# Mutating an antibody against the Mop domain of ModC

The target is the Mop domain of the molybdenum import ATP-binding protein ModC from Mesorhizobium japonicum: GLSALNILPGTIVAISPGEGPAVEVGIDCNGATVLARITEQSRQALELRLGGNVFAVVKTVSFDRAN

The starting binder is an antibody Fv: VH: QVQLQQSGPRLVRPSQTLSLTCAISGDSITKDNVAWSWIRQSPSRGLEWLGRTSFDGKPRNDYAVSVKSRITVNPDTSRNQFTLQLNSVTPEDTALYYCARELYKGRSGFFDYWGQGTLVTVSS VL: QSALTQPASVSGSPGQSITISCTGTSSDIGGRNGVSWYQQHPDKAPKVLLYDNSKRPSGVSSRFSGSKSGNTASLTISGLQAEDQADYHCSSLDSNYNWVFGGGTKLTVL

Predicted structure:
Amino acid sequence: GLSALNILPGTIVAISPGEGPAVEVGIDCNGATVLARITEQSRQALELRLGGNVFAVVKTVSFDRAN
Amino acid sequence: QVQLQQSGPRLVRPSQTLSLTCAISGDSITKDNVAWSWIRQSPSRGLEWLGRTSFDGKPRNDYAVSVKSRITVNPDTSRNQFTLQLNSVTPEDTALYYCARELYKGRSGFFDYWGQGTLVTVSS
Amino acid sequence: QSALTQPASVSGSPGQSITISCTGTSSDIGGRNGVSWYQQHPDKAPKVLLYDNSKRPSGVSSRFSGSKSGNTASLTISGLQAEDQADYHCSSLDSNYNWVFGGGTKLTVL
């Protein structure tokens, strides 16, 4: 499975339109803000909203290569 | 610097529609980390959230179950204000009505700015 | 009437500490969204004291602190002062993203 660093619980604290079909979603993860850019269609399908609780999945290039 | 200024009639007859307006200064109704709510207060029910309007890519409205069949909250982006309409009122709707800004920060929203309050009496 | 349960009244003497409880369910207080607390003086609109269980907005005294455990949130006021005499309200989002409020607690400073 993913490490704890790759799955972060969060709360949606901002939703704003982006360019074209894009929507920017701000997610508070333990005090840090994660920005996600998705389509409006995806936002509606996932039912994302202010105050909503989500899990942010963060991929990094370094996936703990020392493993 | 954010101010919410309420207006509307203070006496409404039973079965009529209660309408109130909240004008926003120092902020935009379409701000991406806020919603705009109506809350009322009475001795018997205390504070009671009625509904909100927010702009999360498009206008979104949410209403309390207790009033959902009778309530409408309408944003007016050109005037930077939002309204409450509550249909078919009864004396039980007599209350002090507030508008409030619902700011989202951390793991929650909360109401950081409130209007001055409007006491609405529903009586014949 | 209210979804959240608060004591109707509490009292304390200047300089003492008091705690006001706010109890709900797993669908509101016990959920993942934080609790907020409001102070309301007579004939005034409520003013936020705490959000996200324990965080203070700018300008709110550090005498106000808060916590949440399970389905119960608590507001603690230390070093009571006469001006703390007011009504106190708790609030939370429920699982449908509707706000619920406690019935309010009248604090008397004797």

The site on the target is built largely from strands. Val13, Ile15, Pro17 and Val23 offer nonpolar surface, as does Leu50 in a loop, while Gly51 and Gly52 leave the backbone accessible. Charge comes chiefly from Glu40 and Arg43 on a helix and from Arg49 beside Leu50.

Binder residues are marked heavy or light and numbered sequentially along each chain. Every structure and binding outcome here comes from computation rather than experiment. Each trial mutates the current lead, initially the starting design, and is judged against it.

Trial 1. Does heavy N33Y/Y104T/G106Y compromise recognition of the target? Prediction: Yes, recognition is severely compromised. In the current lead, heavy Asn33 rests against target Ala14, heavy Tyr104 covers target Val13, Leu50 and Gly51, and heavy Gly106 skims the surface. Threonine may leave that nonpolar patch uncovered, and the new tyrosines may crowd their neighbours. The variant has no reliable modelled pose, however, and the three effects cannot be separated.

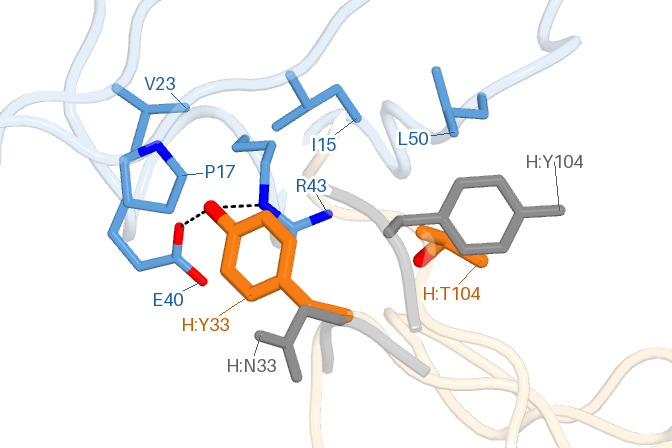
Heavy N33Y/Y104T near target Ile15, Pro17 and Leu50, with the old binder laid onto the new pose, old side chains in gray, new ones in orange and target residues in blue. Each close-up shows one of several predicted models, with close polar atoms joined by dashes; the discussion ignores those that don't recur across predictions.

Trial 2. Can I order heavy D56E without worrying about losing binding? Prediction: No, binding likely drops sharply. Heavy Asp56, in CDR-H2, lies against target Ile15 and holds target Arg43 through a salt bridge and a backbone hydrogen bond. Glutamate keeps the charge but adds a methylene. That extra length may fit poorly in this version of the loop, though its placement is too uncertain to tell.

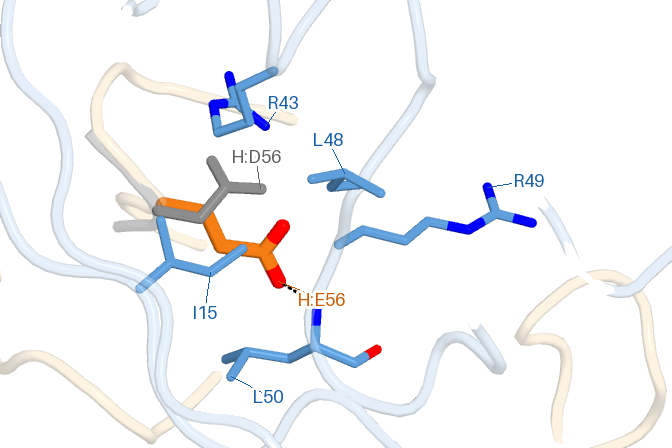
Heavy D56E with target Ile15, Arg43, Arg49 and Leu50.

Trial 3. With heavy G57V, does the binder become less sticky toward the target? Prediction: Yes, far less sticky. Heavy Gly57 only grazes target Ile15, and the valine variant settles into no trustworthy pose. The contacts do not explain the loss, although a branched side chain could restrict the shape of the loop.

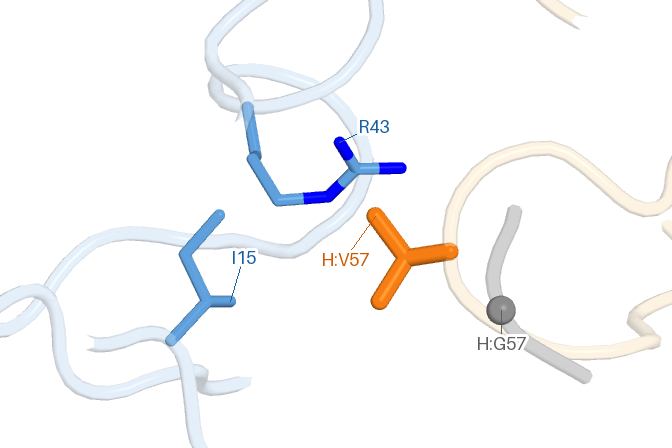
Heavy G57V near target Ile15 and Arg43, with the old binder overlaid on the new pose.

Trial 4. Does heavy D32V/R52Y with light Y97T compromise recognition? Prediction: Yes, recognition suffers. Heavy Asp32 pairs its backbone with that of target Ile15, heavy Arg52 sits near the like-charged target Arg49, and light Tyr97 lies across target Arg49, Gly51 and Gly52. The new contacts cannot be read reliably. Losing a flat ring over the glycines could outweigh any relief from repulsion, but no single mutation can be blamed.

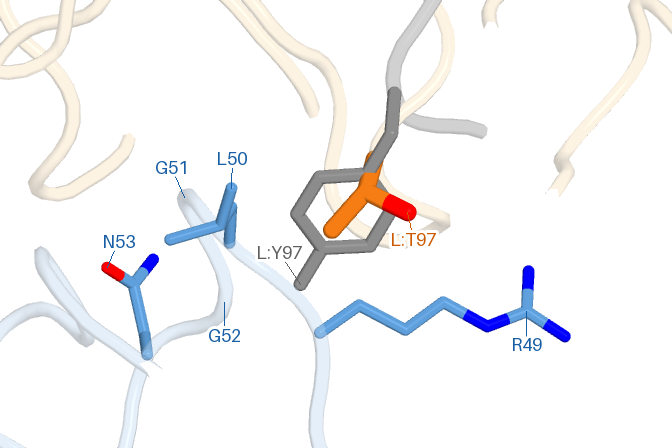
Light Y97T beside the target stretch from Arg49 to Asn53.

Trial 5. Can I order heavy D32S/D56E/G57V without risking binding? Prediction: Yes, binding should improve, and this becomes the current lead. Heavy Ser32 keeps the backbone pairing with target Ile15. Heavy Glu56 gives up aspartate's hold on target Arg43, but lies along target Ile15, Arg49 and Leu50 and hydrogen bonds to the Leu50 backbone. Heavy Val57 now meets target Val23, Glu40 and Arg43. Heavy D56E and G57V each fare badly alone, so their value depends on context. They may reseat the loop together, though heavy D32S could also contribute.

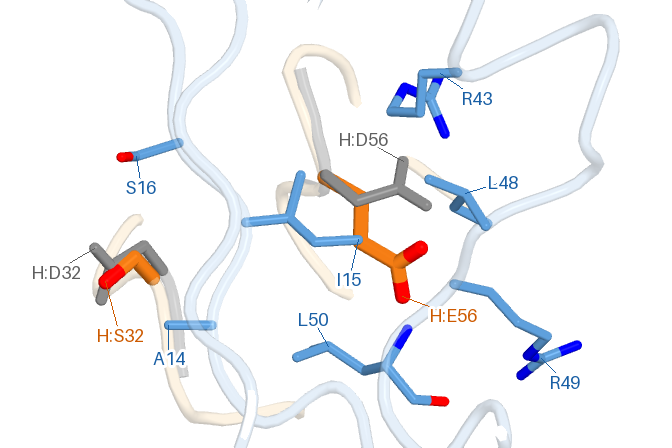
Heavy D32S/D56E with target Ile15, Ser16, Arg43, Arg49 and Leu50.

Trial 6. With heavy S32I/Y104I and light N33S, does the binder become less sticky? Prediction: Yes, much less sticky. The mutations affect heavy Ser32 at the target Ile15 strand, heavy Tyr104 over target Val13 and Leu50, and light Asn33, which hydrogen bonds to the backbone of target Gly51. No dependable pose emerges. As in trial 1, losing the tyrosine is a plausible cause, but other changes accompany it.

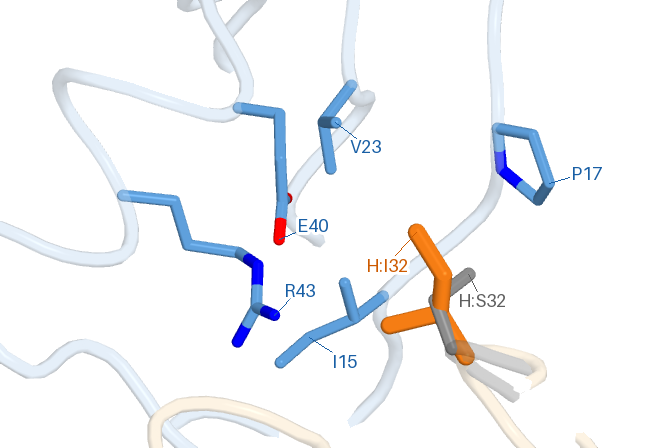
Heavy S32I with target Ile15, Pro17 and Val23, the old binder superimposed on the new pose.

Trial 7. Does heavy S54A/P59W with light N33R compromise recognition? Prediction: No, recognition improves greatly, and all three mutations carry forward. Locally, little changes: heavy Ala54 brushes target Leu50 as serine did, heavy position 59 still has no lasting target contact, and light Arg33 keeps the bond to the target Gly51 backbone. Elsewhere, heavy Phe55 and Val57 settle onto target Pro17, and the heavy Glu56 backbone bonds to target Arg43. This suggests a better-seated CDR-H2, without showing which mutation is responsible.

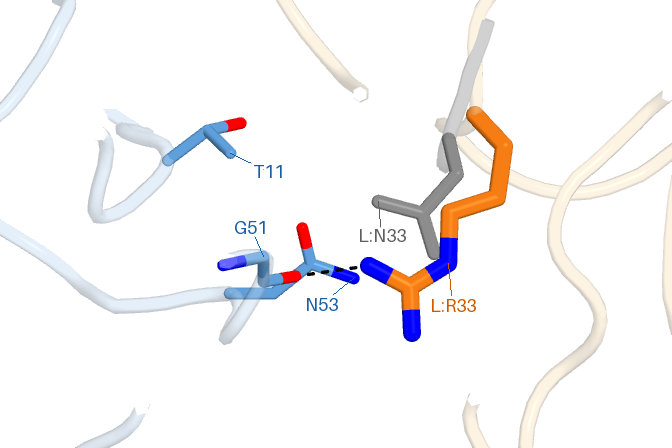
Light N33R with target Thr11, Gly51 and Asn53.

Trial 8. Can I order heavy F55I without worrying about losing binding? Prediction: No, binding likely drops. Heavy Phe55 rests on target Pro17, whereas isoleucine only just reaches target Ile15. Heavy Ser32 and Glu56 also lose some of their contacts. Aromatic faces pair well with proline rings, and this pairing may steady the surrounding interface.

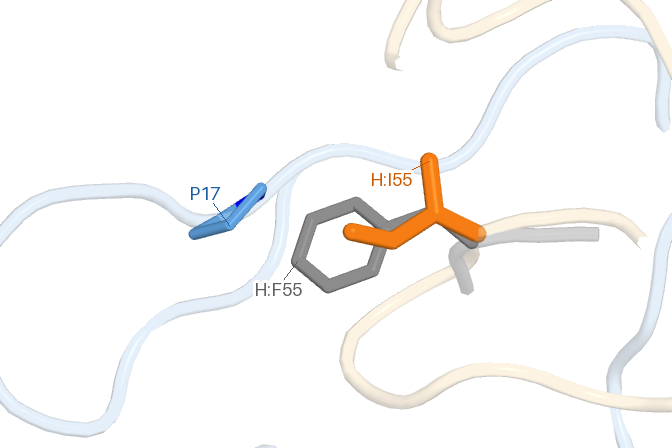
Heavy F55I beside target Pro17.

Trial 9. With heavy E56A/V57G/E102I, does the binder become less sticky? Prediction: Yes, by a wide margin. In the current lead, heavy Glu56 forms a salt bridge with target Arg43 and bonds to the target Leu50 backbone, while heavy Val57 sits against target Pro17, Val23 and Glu40. The variant cannot be placed with confidence, but alanine and glycine lack the side chains for those jobs. Heavy Glu102 has no persistent target contact, so its replacement might act through loop structure.

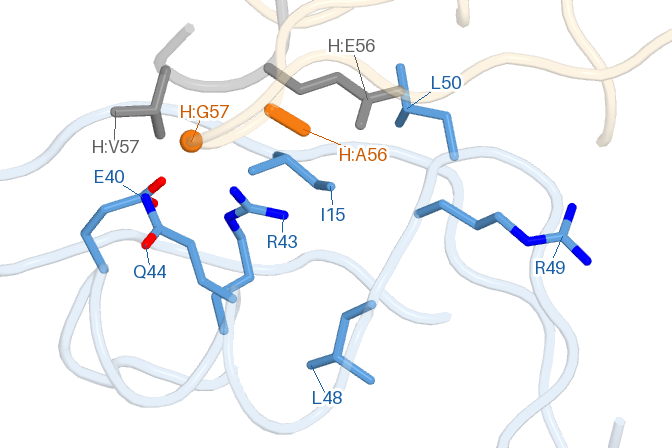
Heavy E56A/V57G with target Ile15, Glu40, Arg43 and Leu50.

Trial 10. Does heavy V57K compromise recognition? Prediction: Yes, recognition weakens. Lysine keeps contact with target Pro17 and Glu40 and adds hydrogen bonds to the backbone of target Gly18, Gly20 and Ala22, but it loses target Val23. Further hydrogen bonds appear elsewhere. These gains may not repay the lost nonpolar fit and the cost of pinning down a flexible, charged side chain.

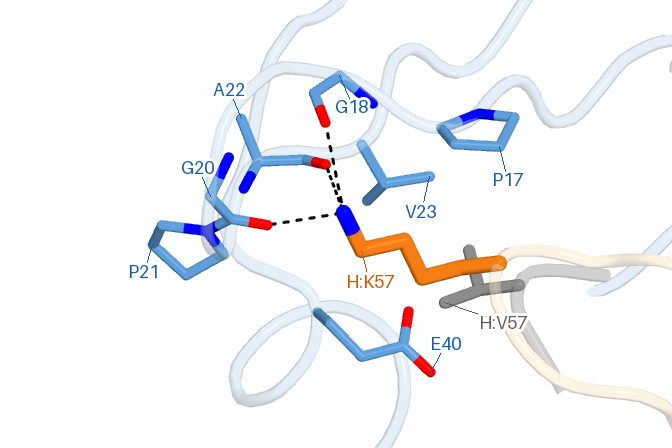
Heavy V57K among target Pro17, Gly18, Gly20, Ala22, Val23 and Glu40.

Trial 11. Can I order heavy K58R without risking binding? Prediction: Yes, binding should hold about steady, and the current lead stays as it is. Heavy Lys58 skirts target Glu40 and Gln44, while arginine forms a salt bridge with that glutamate. Competition from water may explain why the new pairing brings no clear benefit.

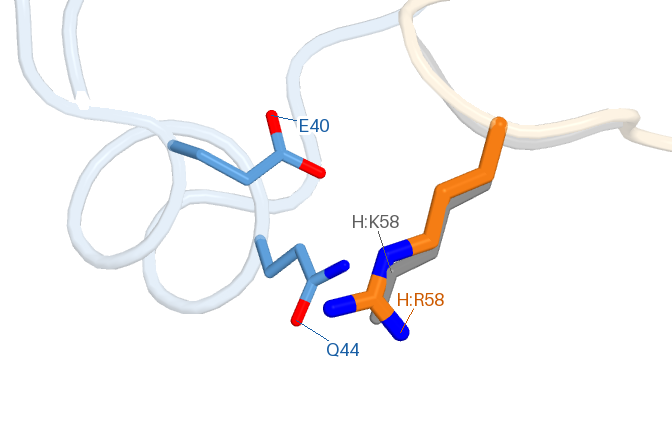
Heavy K58R with target Glu40 and Gln44.

Trial 12. With heavy E56Y/V57Y/Y104F, does the binder become less sticky? Prediction: Yes, far less sticky. Tyrosine removes the charge that heavy Glu56 offers target Arg43, and a second bulky ring replaces heavy Val57 beside target Pro17 and Val23. Heavy Y104F keeps its ring and loses only a hydroxyl. Crowding in CDR-H2 is a reasonable guess, but the pose is unresolved and no mutation is isolated.

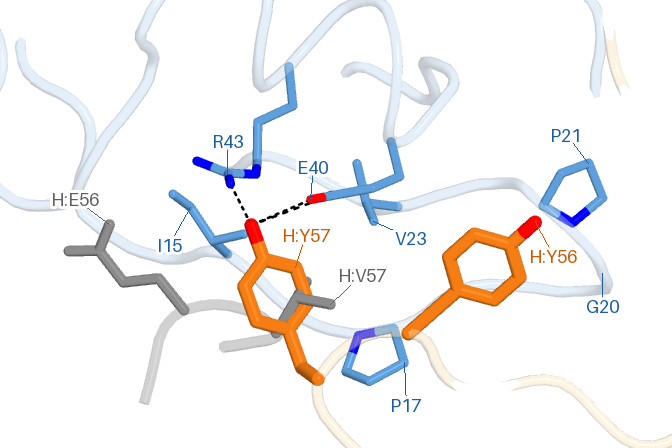
Heavy E56Y/V57Y with target Ile15, Pro17, Val23, Glu40 and Arg43.

Trial 13. Does heavy V34A/R60E with light R33Y compromise recognition? Prediction: Yes, recognition is compromised. Replacing heavy Arg60 removes a positive charge near target Arg43 and Arg49. Heavy Glu56 gains a salt bridge to target Arg49 but loses its backbone bond to Arg43, and heavy Ser32 slips off target Ser16. Light Tyr33 retains the bond to target Gly51, and heavy position 34 stays marginal. Better charge matching apparently does not offset the other changes in this combination.

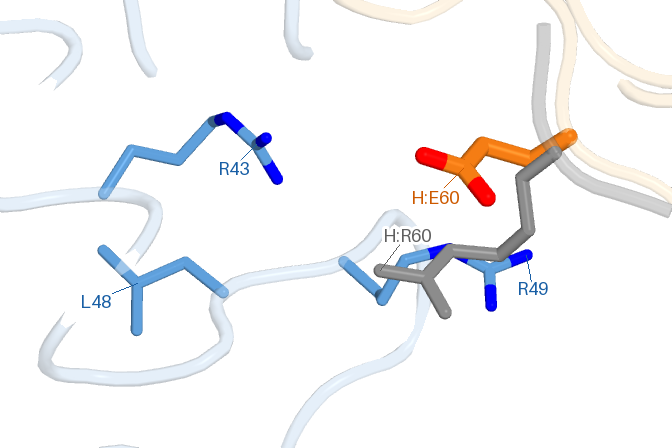
Heavy R60E with target Arg43, Leu48 and Arg49.

Trial 14. Can I order heavy V34E/V57G/R107N without worrying about losing binding? Prediction: No, binding likely falls steeply. Heavy positions 34 and 107 make only glancing contact before and after. The clearest change is at heavy 57, where glycine gives up valine's fit against target Pro17, Val23 and Glu40, while heavy Glu56 lets go of target Arg43. Those losses may drive the result, despite a new salt bridge from heavy Lys58 to target Glu40.

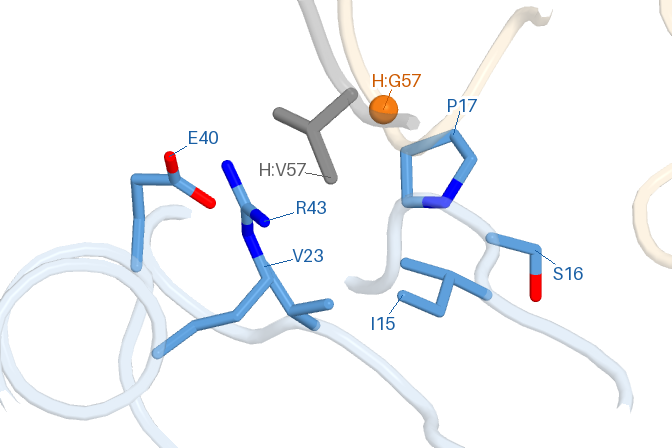
Heavy V57G with target Ile15, Pro17, Val23, Glu40 and Arg43.

Trial 15. With heavy E56D, does the binder become less sticky? Prediction: Yes, less sticky. Aspartate keeps the salt bridge to target Arg43 but loses the backbone bond to it, along with the contacts to target Ile15 and Leu50. Heavy Val57 also shifts from target Pro17 toward Arg43. Glutamate's reach seems to matter in this remodelled loop, even though the starting loop favors aspartate.

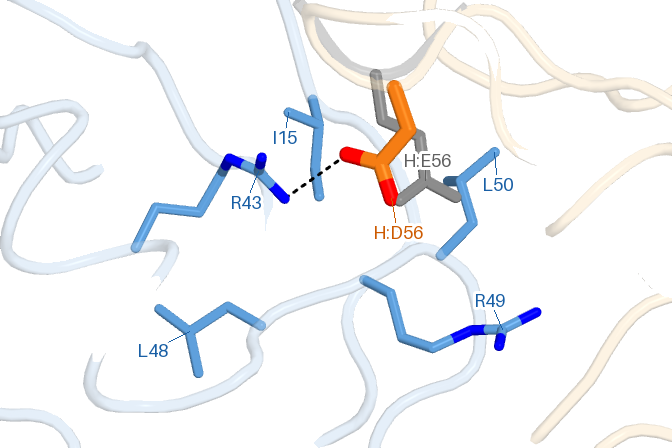
Heavy E56D with target Ile15, Arg43, Arg49 and Leu50.

Trial 16. Does light W99Q compromise recognition? Prediction: No, recognition improves slightly, making this the current lead. Neither tryptophan nor glutamine at this CDR-L3 position stays in contact with the target. The backbone of light Arg32 gains a hydrogen bond to target Asn53, so the small benefit is probably indirect.

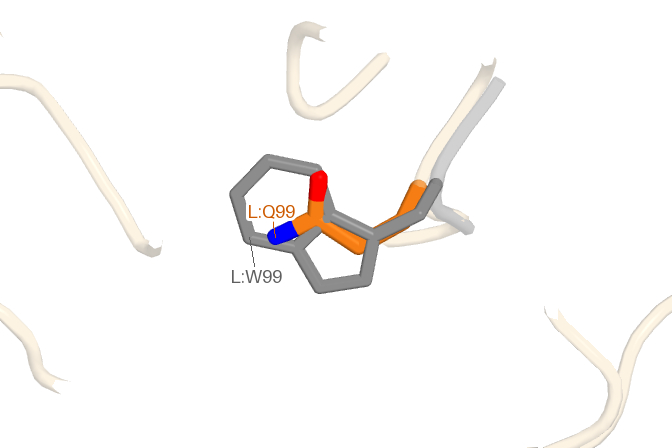
Light W99Q, with no target residue near enough to draw.

Trial 17. Can I order light R33Y without risking binding? Prediction: No, binding likely drops. Tyrosine preserves the hydrogen bond to the target Gly51 backbone, lies against target Gly51 and Asn53, and also bonds to Asn53. Across the interface, though, heavy Glu56 loses its hold on target Arg43 and its packing against Leu50. The ring may shift the whole binder, gaining local contact at the expense of CDR-H2.

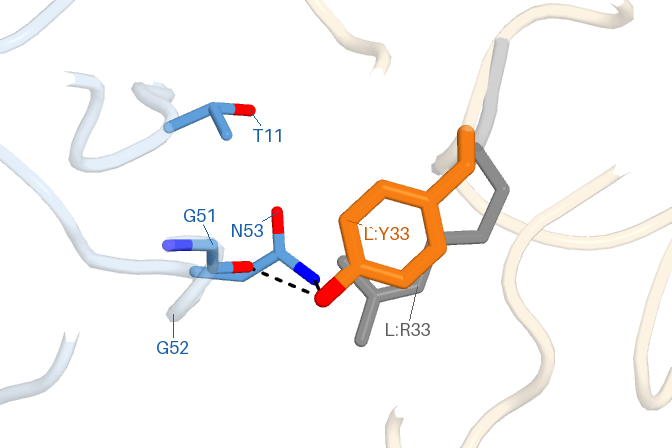
Light R33Y with target Thr11, Gly51, Gly52 and Asn53.

The best design overall comes from trial 16 and is predicted to be far better than the start. It carries heavy D32S/S54A/D56E/G57V/P59W and light N33R/W99Q.

Its sequence is: VH: QVQLQQSGPRLVRPSQTLSLTCAISGDSITKSNVAWSWIRQSPSRGLEWLGRTAFEVKWRNDYAVSVKSRITVNPDTSRNQFTLQLNSVTPEDTALYYCARELYKGRSGFFDYWGQGTLVTVSS VL: QSALTQPASVSGSPGQSITISCTGTSSDIGGRRGVSWYQQHPDKAPKVLLYDNSKRPSGVSSRFSGSKSGNTASLTISGLQAEDQADYHCSSLDSNYNQVFGGGTKLTVL

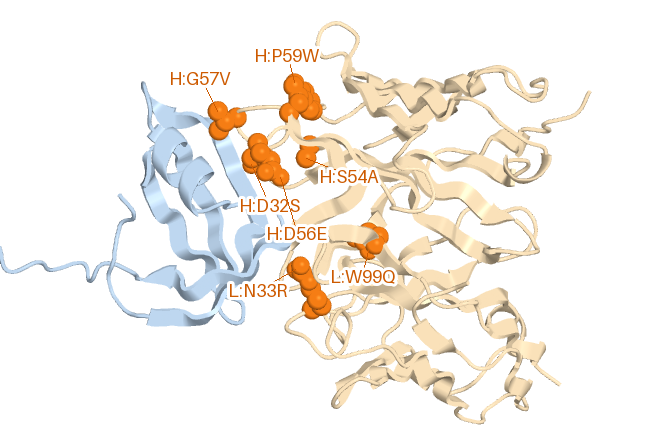
The whole final complex, with the target in pale blue, the binder in pale orange and side chains that differ from the start as orange spheres.

For this target, the predictions favor a CDR-H2 that fits as a unit. That means an aromatic ring at heavy 55 against target Pro17, a glutamate at heavy 56 spanning target Ile15, Arg43 and Leu50, and a compact nonpolar valine at heavy 57 against target Pro17 and Val23. The glutamate and valine help only in context, since either one alone sets the starting design back.

Around this core, the favored models pair the backbone of heavy Ser32 with target Ile15 and keep a salt bridge from heavy Asp62 to target Arg49. Heavy Tyr104 and light Tyr97 spread their rings around target Gly51, although neither is tested alone. Light 33 bonds to the backbone of that same glycine, with arginine preferred to tyrosine.

The predictions argue against shortening heavy Glu56 in the finished loop, putting lysine at heavy 57 or trading heavy Phe55 for isoleucine. Combinations that strip heavy 56 and 57 of their side chains or fill both with large rings fare especially badly. An extra hydrogen bond or salt bridge is not enough reason to keep a mutation, particularly when it loosens the modelled fit of CDR-H2.